Variants of a minibinder against a mycobacterial secreted protein

The target was a secreted protein from the Mycobacteriaceae. Its binding site consisted mostly of loops, with a little strand, and offered a mix of aromatic rings, prolines, charged side chains and accessible backbone.

Target sequence: MRKVLSLGCAAVLAVGLAPATRAEPPPGAGAVDSYPIATGRYSSPGDFYWVFFKTPDGRSCGIGPNGGPIGCDAVPMDAPAGANQTVIEVGGVSASYRRAETASFTRDVDVLPQGYRLENWGSRCAVGYQGTVTCQGYGSHGFTISAVYGVLW

The starting design was an 87-residue minibinder: MSLPPETLLDMTMKKVIDDGKTYYAHVFLYRNDNDGSKYLKIYIYSDDSDDDDPPRLNIIVPVDPNNDGDDVINEKVRIAIEEYRQQ

Folding the sequences together gives this model.
């Protein structure tokens, strides 16, 4: 008597649906460069050459100098399990999600208002419509995150 | 997709003046989540930058957990700067 092993496909797979990293910037990524530069306190003592900001909805982000790291101590809901940072680790590489035991980008700094940007040595971030954060570094690499979704390039 | 099997433990920037020239190093301390070993990623930058002027030496070096002090990290950074200068 042969036992028929019927593998039921009814199991709900917990598929981590992180967005695929794109090879090129999404449409509209360049609109960030037309935003006016914000005025405010975006530096932190002891973090020489860094620019930091908070988003209107309380996320924390930073822009390293000289093609250095860019990122936020936040990920969207669609990020892989265990991720807590969205980063461009160094100029010239694609954005990624990262697990960290440090709040790398959190400082006591001003909010970057919607419709404004900050720049640091050619790297830049802006807060867009509905509170999205868009950051771009060297080599046209960047990310856009909201609370819900992210796009990495 | 899953994350790489590594966790960032620390991120610092160091400014080093060597032979009259200024270098910047972004130093990332990682843990390999599979075996617990630690390593640095060290990126060396010049004082001059441009939107499309990458490259930076990318050096991945192991770290002895018993010798994670600043002196060891600074020495690894000095070695990385020397390699950068020879490119």
């Amino acid at each position: 008597m042969r036992k028929v092993l019927s593998l039921g496909c009814a199991a709900v797979l917990a598929v981590g649906l992180a967005p695929a990293t794109r090879a090129e910037p999404p449409p509209g990524a360049g609109a960030v460069d037309s935003y006016p530069i914000a005025t405010g306190r975006y530096s932190s003592p002891g973090d020489f050459y860094w620019v930091f900001f908070k988003t209107p909805d309380g996320r924390s982000c930073g822009i390293g100098p000289n093609g250095g790291p860019i990122g936020c101590d936040a990920v969207p809901m669609d990020a892989p399990a265990g991720a807590n940072q969205t980063v461009i680790e160094v100029g010239g590489v694609s954005a990624s999600y990262r697990r960290a035991e440090t709040a790398s980008f959190t400082r006591d700094v001003d909010v970057l208002p919607q419709g404004y940007r900050l720049e640091n040595w050619g790297s830049r971030c802006a807060v867009g419509y509905q509170g999205t954060v868009t950051c771009q570094g060297y080599g046209s690499h960047g990310f856009t995150i909201s609370a819900v979704y992210g796009v990495l390039w | 997709m899953s994350l790489p099997p590594e966790t960032l433990l620390d991120m610092t920037m160091k400014k080093v003046i060597d032979d009259g020239k200024t270098y910047y190093a972004h130093v990332f301390l990682y843990r390999n989540d599979n075996d617990g070993s630690k390593y640095l990623k060290i990126y060396i930058y010049s004082d001059d930058s441009d939107d499309d002027d990458p490259p930076r030496l990318n050096i991945i070096v192991p770290v002895d957990p018993n010798n994670d002090g600043d002196d060891v990290i600074n020495e690894k950074v000095r070695i990385a700067i020397e390699e950068y200068r020879q490119q």

All the structures and binding changes described here were computational predictions, not experimental observations.

At the start, the binder met the target with three strands. The first ran along target R99 to E101, pairing backbone to backbone through binder L8, and continued toward target W50 and F48. The second and third presented aromatic side chains to target F48, Y49, N66, P69 and V90. Binder R31, D33 and K41 formed salt bridges with target E101, R99 and E89, respectively. Each variant was built on the best design so far, the baseline, and compared with it. All mutations were in the binder.

1. F28L, in the second strand, ranked about level with the starting design. The phenylalanine had rested against target P69 and E89, while the smaller leucine reached only E89. The ring's contact with the proline apparently mattered little in this setting. With nothing gained, F28 stayed.

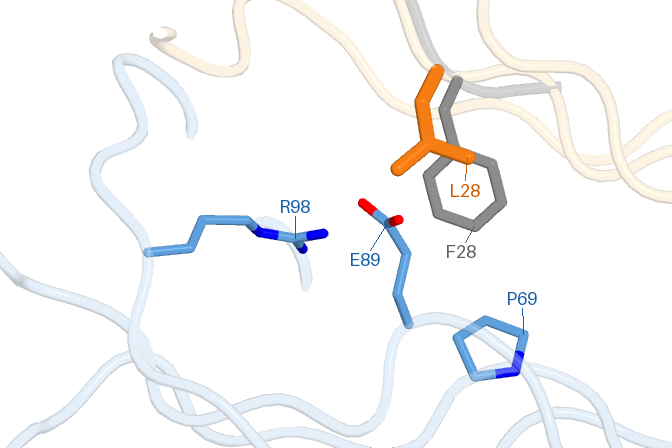
F28L beside target P69, E89 and R98, with the old side chain in gray, the new one in orange and target residues in blue. These views use one predicted model apiece and draw its polar contacts as dashes; the discussion ignores those that don't recur across predictions.

2. L8V, in the first strand, was predicted to weaken binding. Valine kept leucine's backbone hydrogen bonds to target R99 and E101 and still touched R98 and A100, but binder Y30 lost its contact with target R98. Valine is shorter and branches nearer the backbone, so it may have filled this corner less well. The baseline kept its leucine.

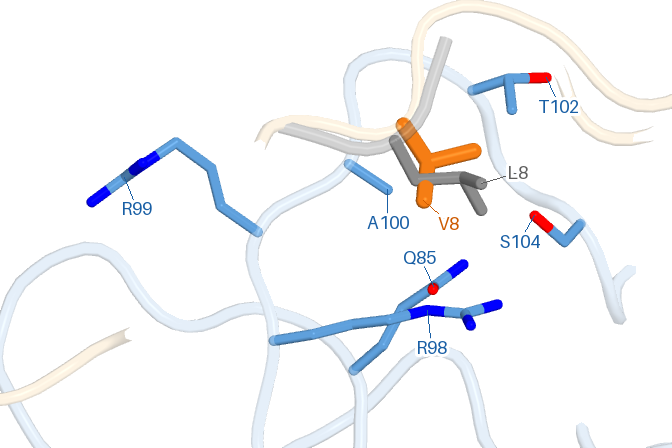
L8V among target Q85, R98, R99, A100, T102 and S104.

3. L9P in the first strand and Y45S in the third together ranked far lower. Binder L9 had lain against target E101, and binder Y45 against target N66. The variant could not be placed reliably on the target, so its contacts were unknown. Proline lacks a backbone NH and tends to distort strands, a plausible problem right beside the pairing at binder L8, while serine gave up a whole aromatic ring. Either could have contributed, and both were dropped.

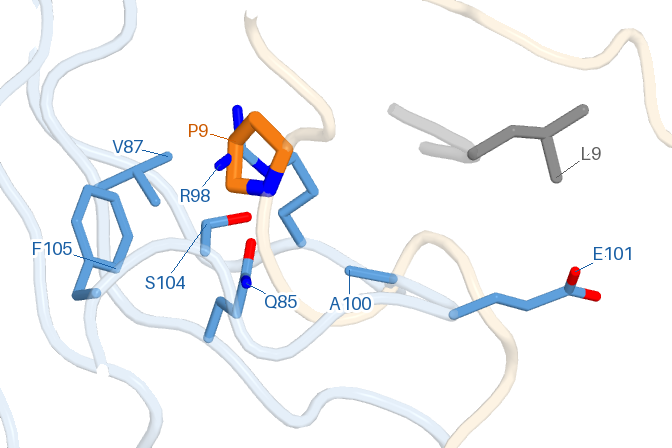
L9P, with the variant laid onto the earlier design's pose, near target R98, A100, E101 and S104.

4. Y30F, in the second strand, left predicted binding essentially unchanged. Removing the hydroxyl removed a hydrogen bond to target E89, while the ring stayed against target R98. A hydrogen bond can be worth little when water serves its partners just as well, which may have been the case here. The tyrosine was retained.

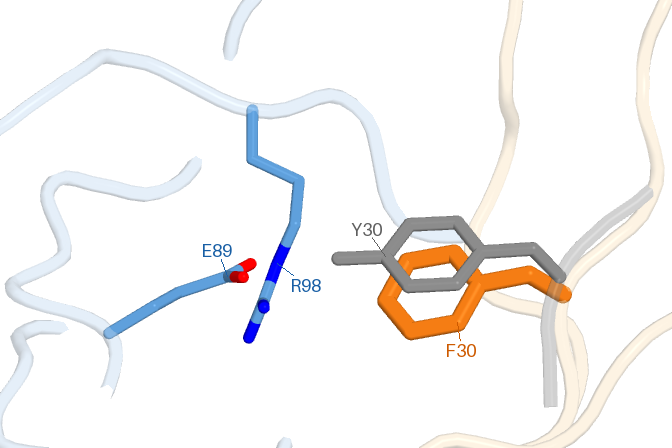
Y30F with target E89 and R98.

5. Y43L, in the third strand, was expected neither to help nor to hurt. Tyrosine had hydrogen-bonded to target E89 and touched both E89 and V90, whereas leucine kept only the contact with V90. Once again a bond to that glutamate seemed dispensable, and a nonpolar contact with the valine may have sufficed. The baseline did not change.

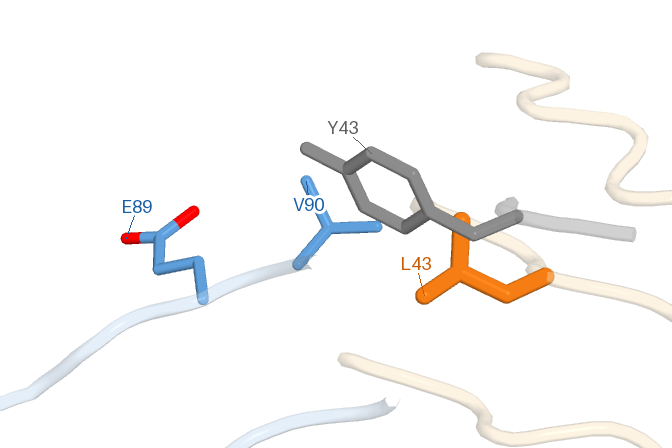
Y43L next to target E89 and V90.

6. N58P, in a binder loop, ranked higher. Asparagine had made no lasting contact with the target, and proline only grazed target V90. The new interactions lay mainly elsewhere: binder H26 gained a hydrogen bond to target W50, binder Y43 met target P69, and binder D51 met target W121. Because proline restricts the backbone, it may have favored a loop shape that seated the rest of the binder better. This variant became the baseline.

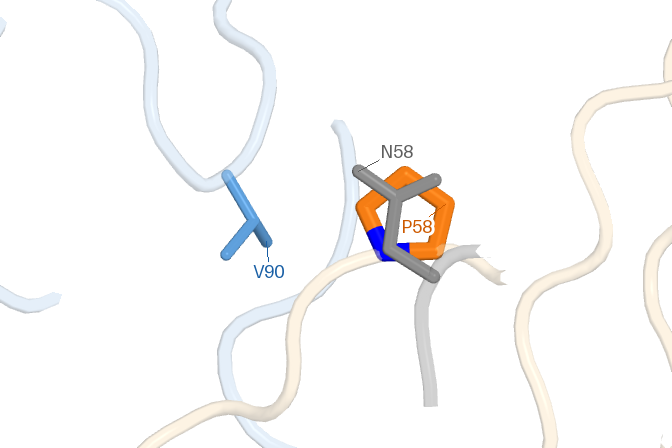
N58P near target V90, with the old binder laid onto the new pose.

7. L3T, in the binder's N-terminal loop, was expected to hurt. Leucine had nestled among target P80, G82, A83 and Y97, but threonine merely brushed A81. That largely nonpolar patch probably needed the reach and hydrophobic surface of leucine, which a short, polar side chain could not supply. The mutation was discarded.

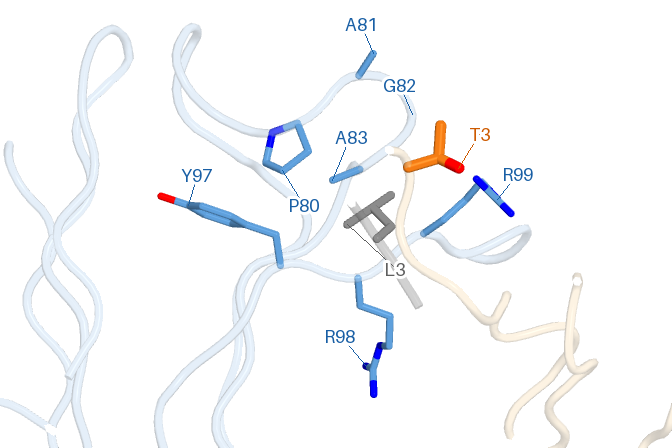
L3T by target P80, A81, G82, A83 and Y97.

8. With Y43W, in the third strand, the design ranked lower. Tryptophan touched target P69 and V90, just as tyrosine did in the baseline, but binder D51 lost its contact with target W121. Since the smaller leucine had been tolerated here on the earlier baseline, extra bulk was a plausible cause, perhaps by nudging the binder out of position. Y43 stayed.

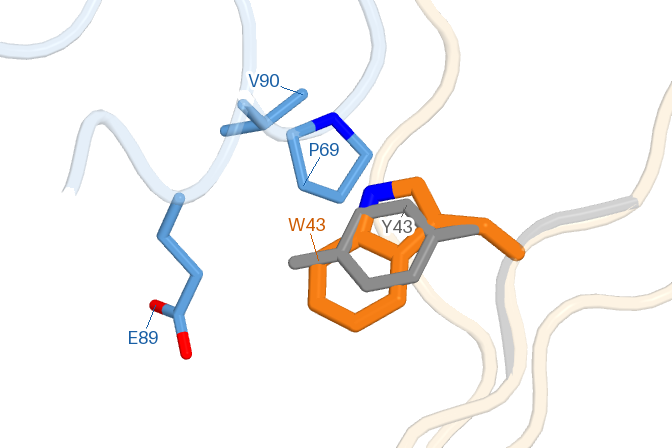
Y43W with target P69, E89 and V90, the old binder laid onto the new pose.

9. The neighboring first-strand mutations T7Y and L8W were predicted to weaken binding greatly. In the baseline, binder T7 lay along target R99 and E101, while binder L8 paired with their backbone and touched target R98 and A100. No trustworthy arrangement emerged for the variant. Two large rings may have crowded a stretch where the backbones had to approach closely, though this pair alone could not show which mattered more. Neither was kept.

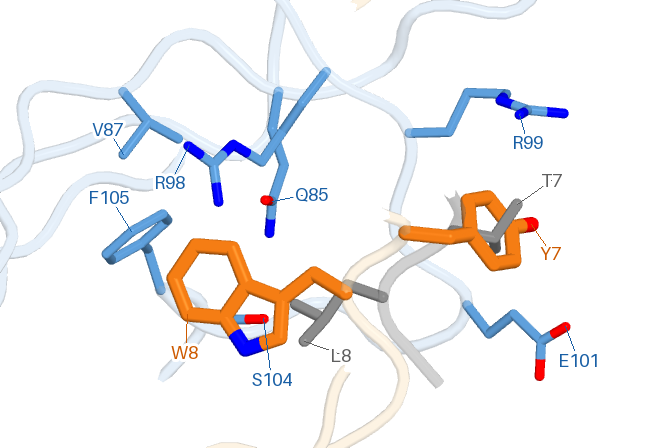
T7Y and L8W near target Q85, V87, R98, R99, E101 and F105.

10. T7Y on its own ranked lower, though less severely than the pair. Like threonine, tyrosine contacted target R99 and E101. Around it, however, binder L3 lost target G82, binder L9 lost target E101, and binder Y30 lost target R98. The compact, strand-favoring threonine seemed to let its neighbors fit better, and it was retained. The comparison also suggested that L8W had added to the previous variant's loss.

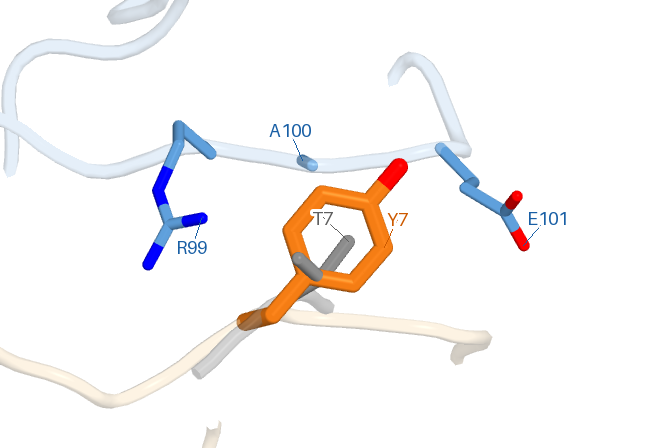
T7Y alongside target R99, A100 and E101.

11. Combining T7Y with the loop mutation D51E was expected to hurt a great deal. The tyrosine again lay against target R99 and E101, and glutamate kept aspartate's contact with target W121. Binder L3 and Y30 again lost target G82 and R98, respectively, while binder Y43 gained target G68. The drop exceeded that of T7Y alone, implying a cost for D51E in this combination, but the contacts did not explain it. Both were set aside.

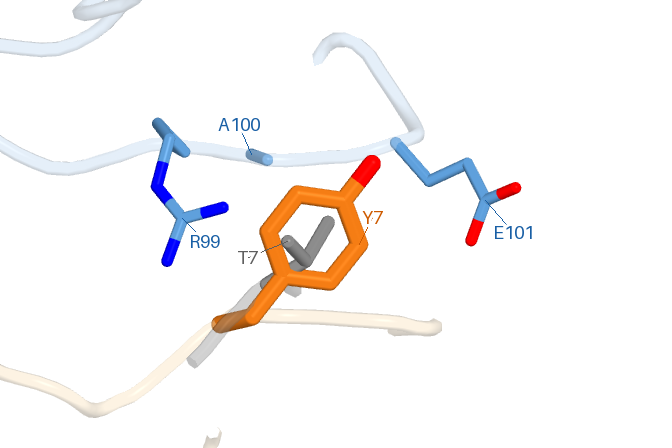
The T7Y mutation of this pair, with target R99, A100 and E101.

12. M13Y, farther along the first strand, made no appreciable difference to the ranking. Methionine had spread across target D47, F48 and W50. Tyrosine stayed against D47 and formed hydrogen bonds to target D47 and R107, but left both aromatic residues. The polar gains may simply have offset the nonpolar losses, and the baseline kept M13.

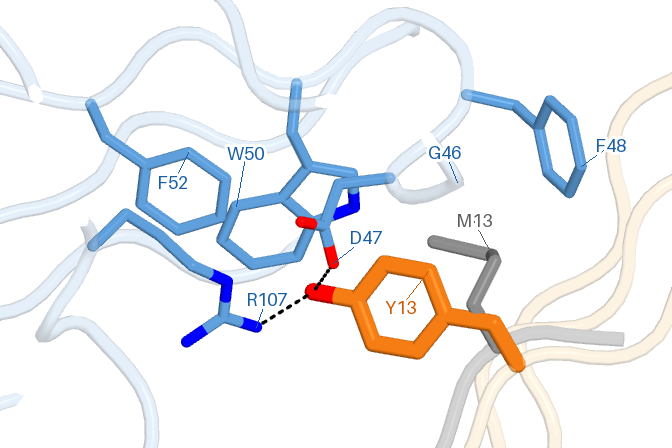
M13Y among target D47, F48, W50 and R107.

13. D18I in the first strand and D50G in a loop were together predicted to strengthen binding. Binder position 18 had no persistent target contact before or after. Binder D50 had skimmed target N66 and W121, and glycine skimmed only W121. Nearby, binder D47 gained target Y49, binder S49 gained target N66, and binder D53 hydrogen-bonded to target Y138, although binder M1 and D51 parted from target P80 and W121, respectively. Glycine may have let the acidic loop settle differently, and isoleucine may have steadied its strand. Their effects were not separated, and both entered the baseline.

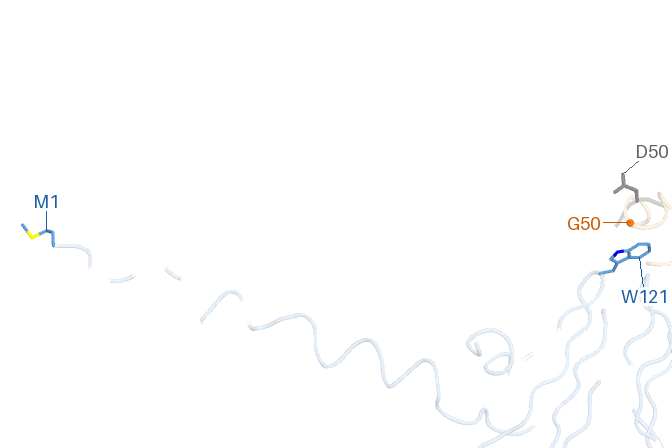
D50G with target M1 and W121.

14. H26S, in the second strand, was expected to help. Serine preserved both the contact and the hydrogen bond that histidine had made with target W50, and binder M11 and F28 now reached that tryptophan too. The smaller side chain probably satisfied the same polar need while leaving room for hydrophobic neighbors to close around the ring. H26S was carried forward.

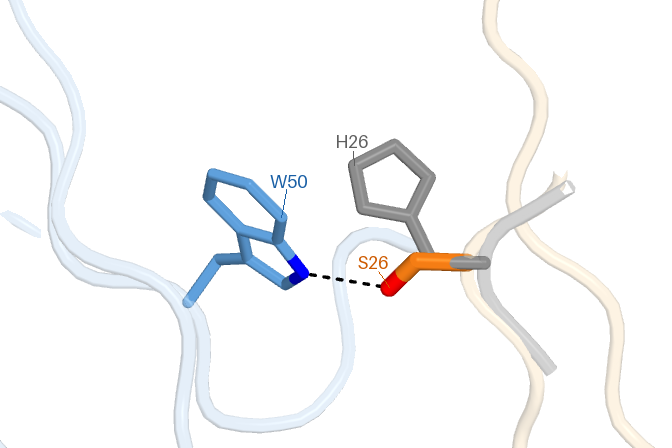
H26S beside target W50.

15. D10E in the first strand, together with D51I in a loop, ranked about the same as the new baseline. Either acid at binder position 10 only brushed target T102. Isoleucine reached target W121, where binder D51 no longer had a stable contact. Binder T7 and M11 gained target A100 and F105, respectively, and binder D52 formed a backbone hydrogen bond to target N66, but binder S49 and P55 lost N66. This looked like an even trade, and neither mutation was adopted.

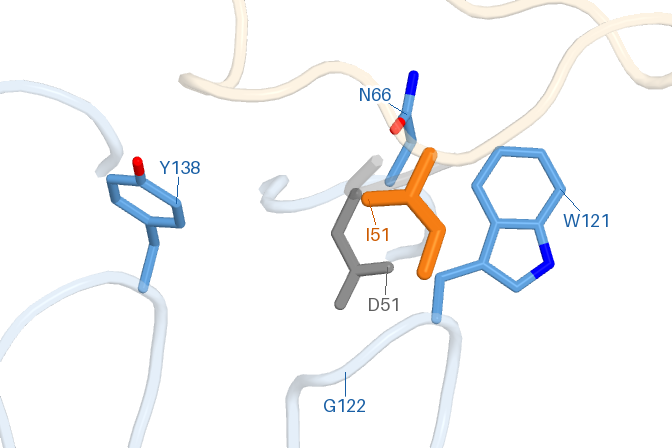
D51I near target N66, W121, G122 and Y138.

16. Predicted binding held roughly steady with R31Y, in the second strand. Arginine's salt bridge to target E101 disappeared, tyrosine found no regular partner, and binder Y45 lost target N66. Pairing charges costs them some of their hydration, so this bridge may have offered little net benefit. R31 remained.

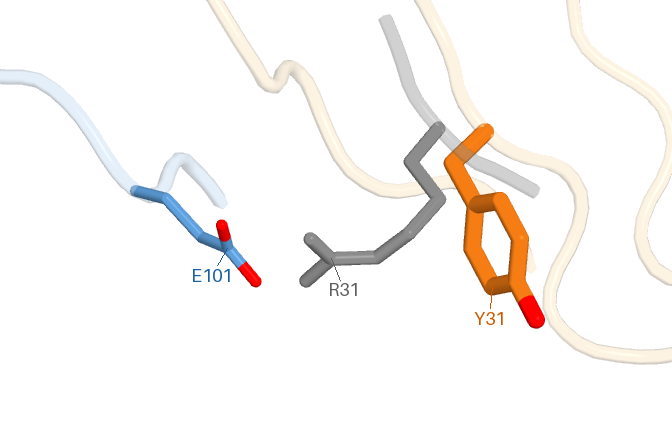
R31Y with target E101.

17. The loop mutations S2M and D51N left the ranking much as it was. Binder S2 had lightly touched target P80, whereas methionine made no consistent contact, and neither aspartate nor asparagine at binder position 51 engaged the target steadily. Binder D52 gained a hydrogen bond to target N66 as binder Y45 lost its contact there. Both mutated positions seemed peripheral in this baseline, which was kept.

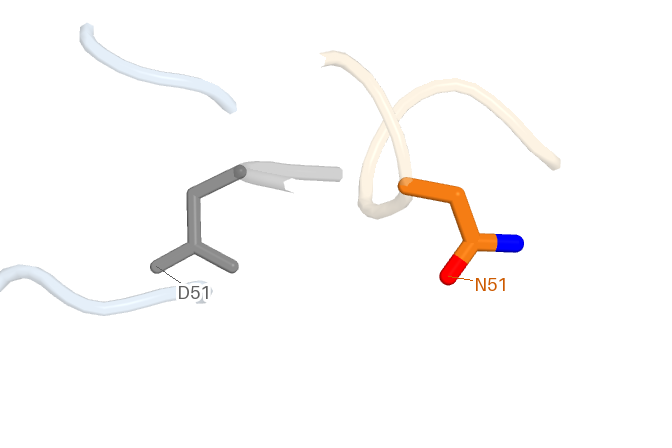
D51N, with the old binder laid onto the new pose and no target residue close enough to draw.

18. S2A, near the binder's N-terminus, was predicted to be about neutral. Alanine gave up serine's glancing contact with target P80 and made no other. In contrast to its neighbor L3, binder S2 appeared to contribute little to the interface. The mutation was not taken forward.

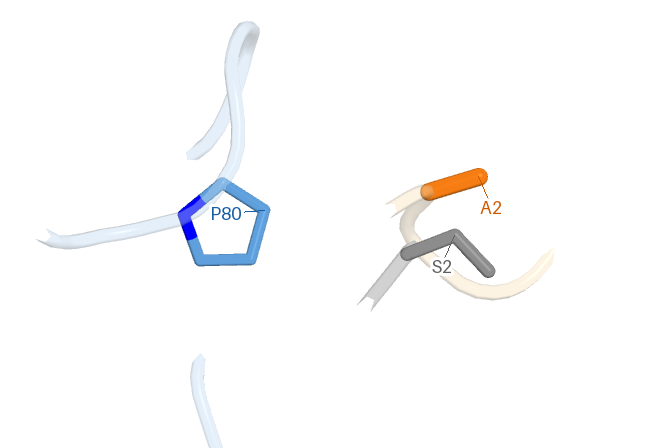
S2A near target P80.

19. P55Y, in a binder loop, ranked on a par with the baseline. Proline had sat against target N66, G67 and Y138. Tyrosine kept Y138 and reached target G139, hydrogen-bonding to its backbone. Binder T7, L8 and M11 gained target A100, R98 and F105, respectively, but binder Y30 lost its hydrogen bond to target E89 and binder L57 lost target V90. The contacts seemed to be redistributed without net benefit, so P55 stayed.

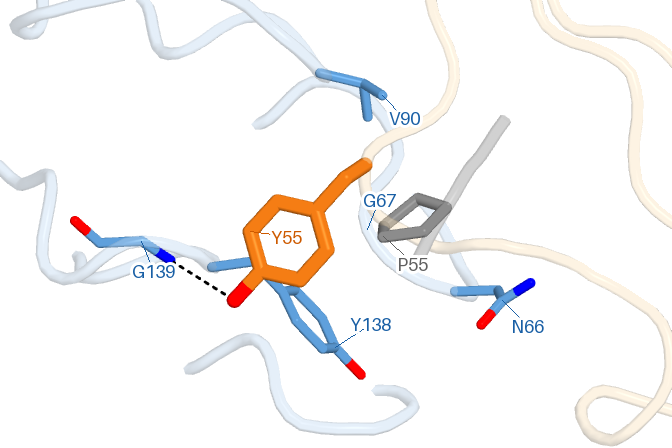
P55Y among target N66, G67, V90, Y138 and G139.

The best design overall was variant 14, which carried D18I, H26S, D50G and N58P. It ranked far higher than the start, and its interface was predicted with confidence.

Final sequence: MSLPPETLLDMTMKKVIIDGKTYYASVFLYRNDNDGSKYLKIYIYSDDSGDDDPPRLPIIVPVDPNNDGDDVINEKVRIAIEEYRQQ

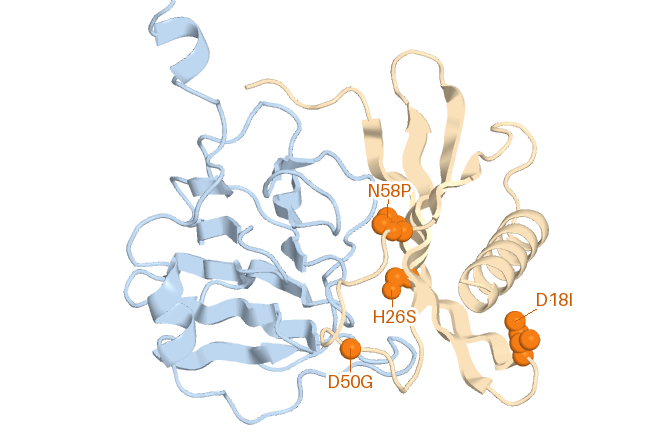
The whole final complex, with the target in pale blue, the binder in pale orange and the side chains that differ from the start as orange spheres.

So what did this target want from a binder? The predictions favored a first strand paired with the backbone of target R99 and E101, with a compact threonine at binder position 7 and leucine at 8. They also favored a hydrophobic side chain at binder position 3 long enough to reach target P80, A83 and Y97. Around target W50, they preferred a small hydrogen-bonding residue at binder position 26, accompanied by the nonpolar M11, M13 and F28. Binder Y24 and Y45 covered target F48 and Y49 in the final model, and binder position 43 accepted tyrosine or, on the starting design, leucine against target V90. Proline at binder position 58, and glycine at 50 together with isoleucine at 18, were favored despite little direct contact, probably through their effect on the binder's shape.

The predictions disfavored shortening binder L3 or L8, putting large rings at positions 7 and 8, and enlarging position 43 to tryptophan. They strongly disfavored L9P combined with Y45S, and D51E combined with T7Y. By contrast, individual hydrogen bonds to target E89 and the salt bridge to target E101 could be lost at little predicted cost, and new hydrogen bonds from binder positions 13 and 55 brought no clear gain. On this surface, the predictions seemed to reward a close, uncrowded fit more than additional polar contacts.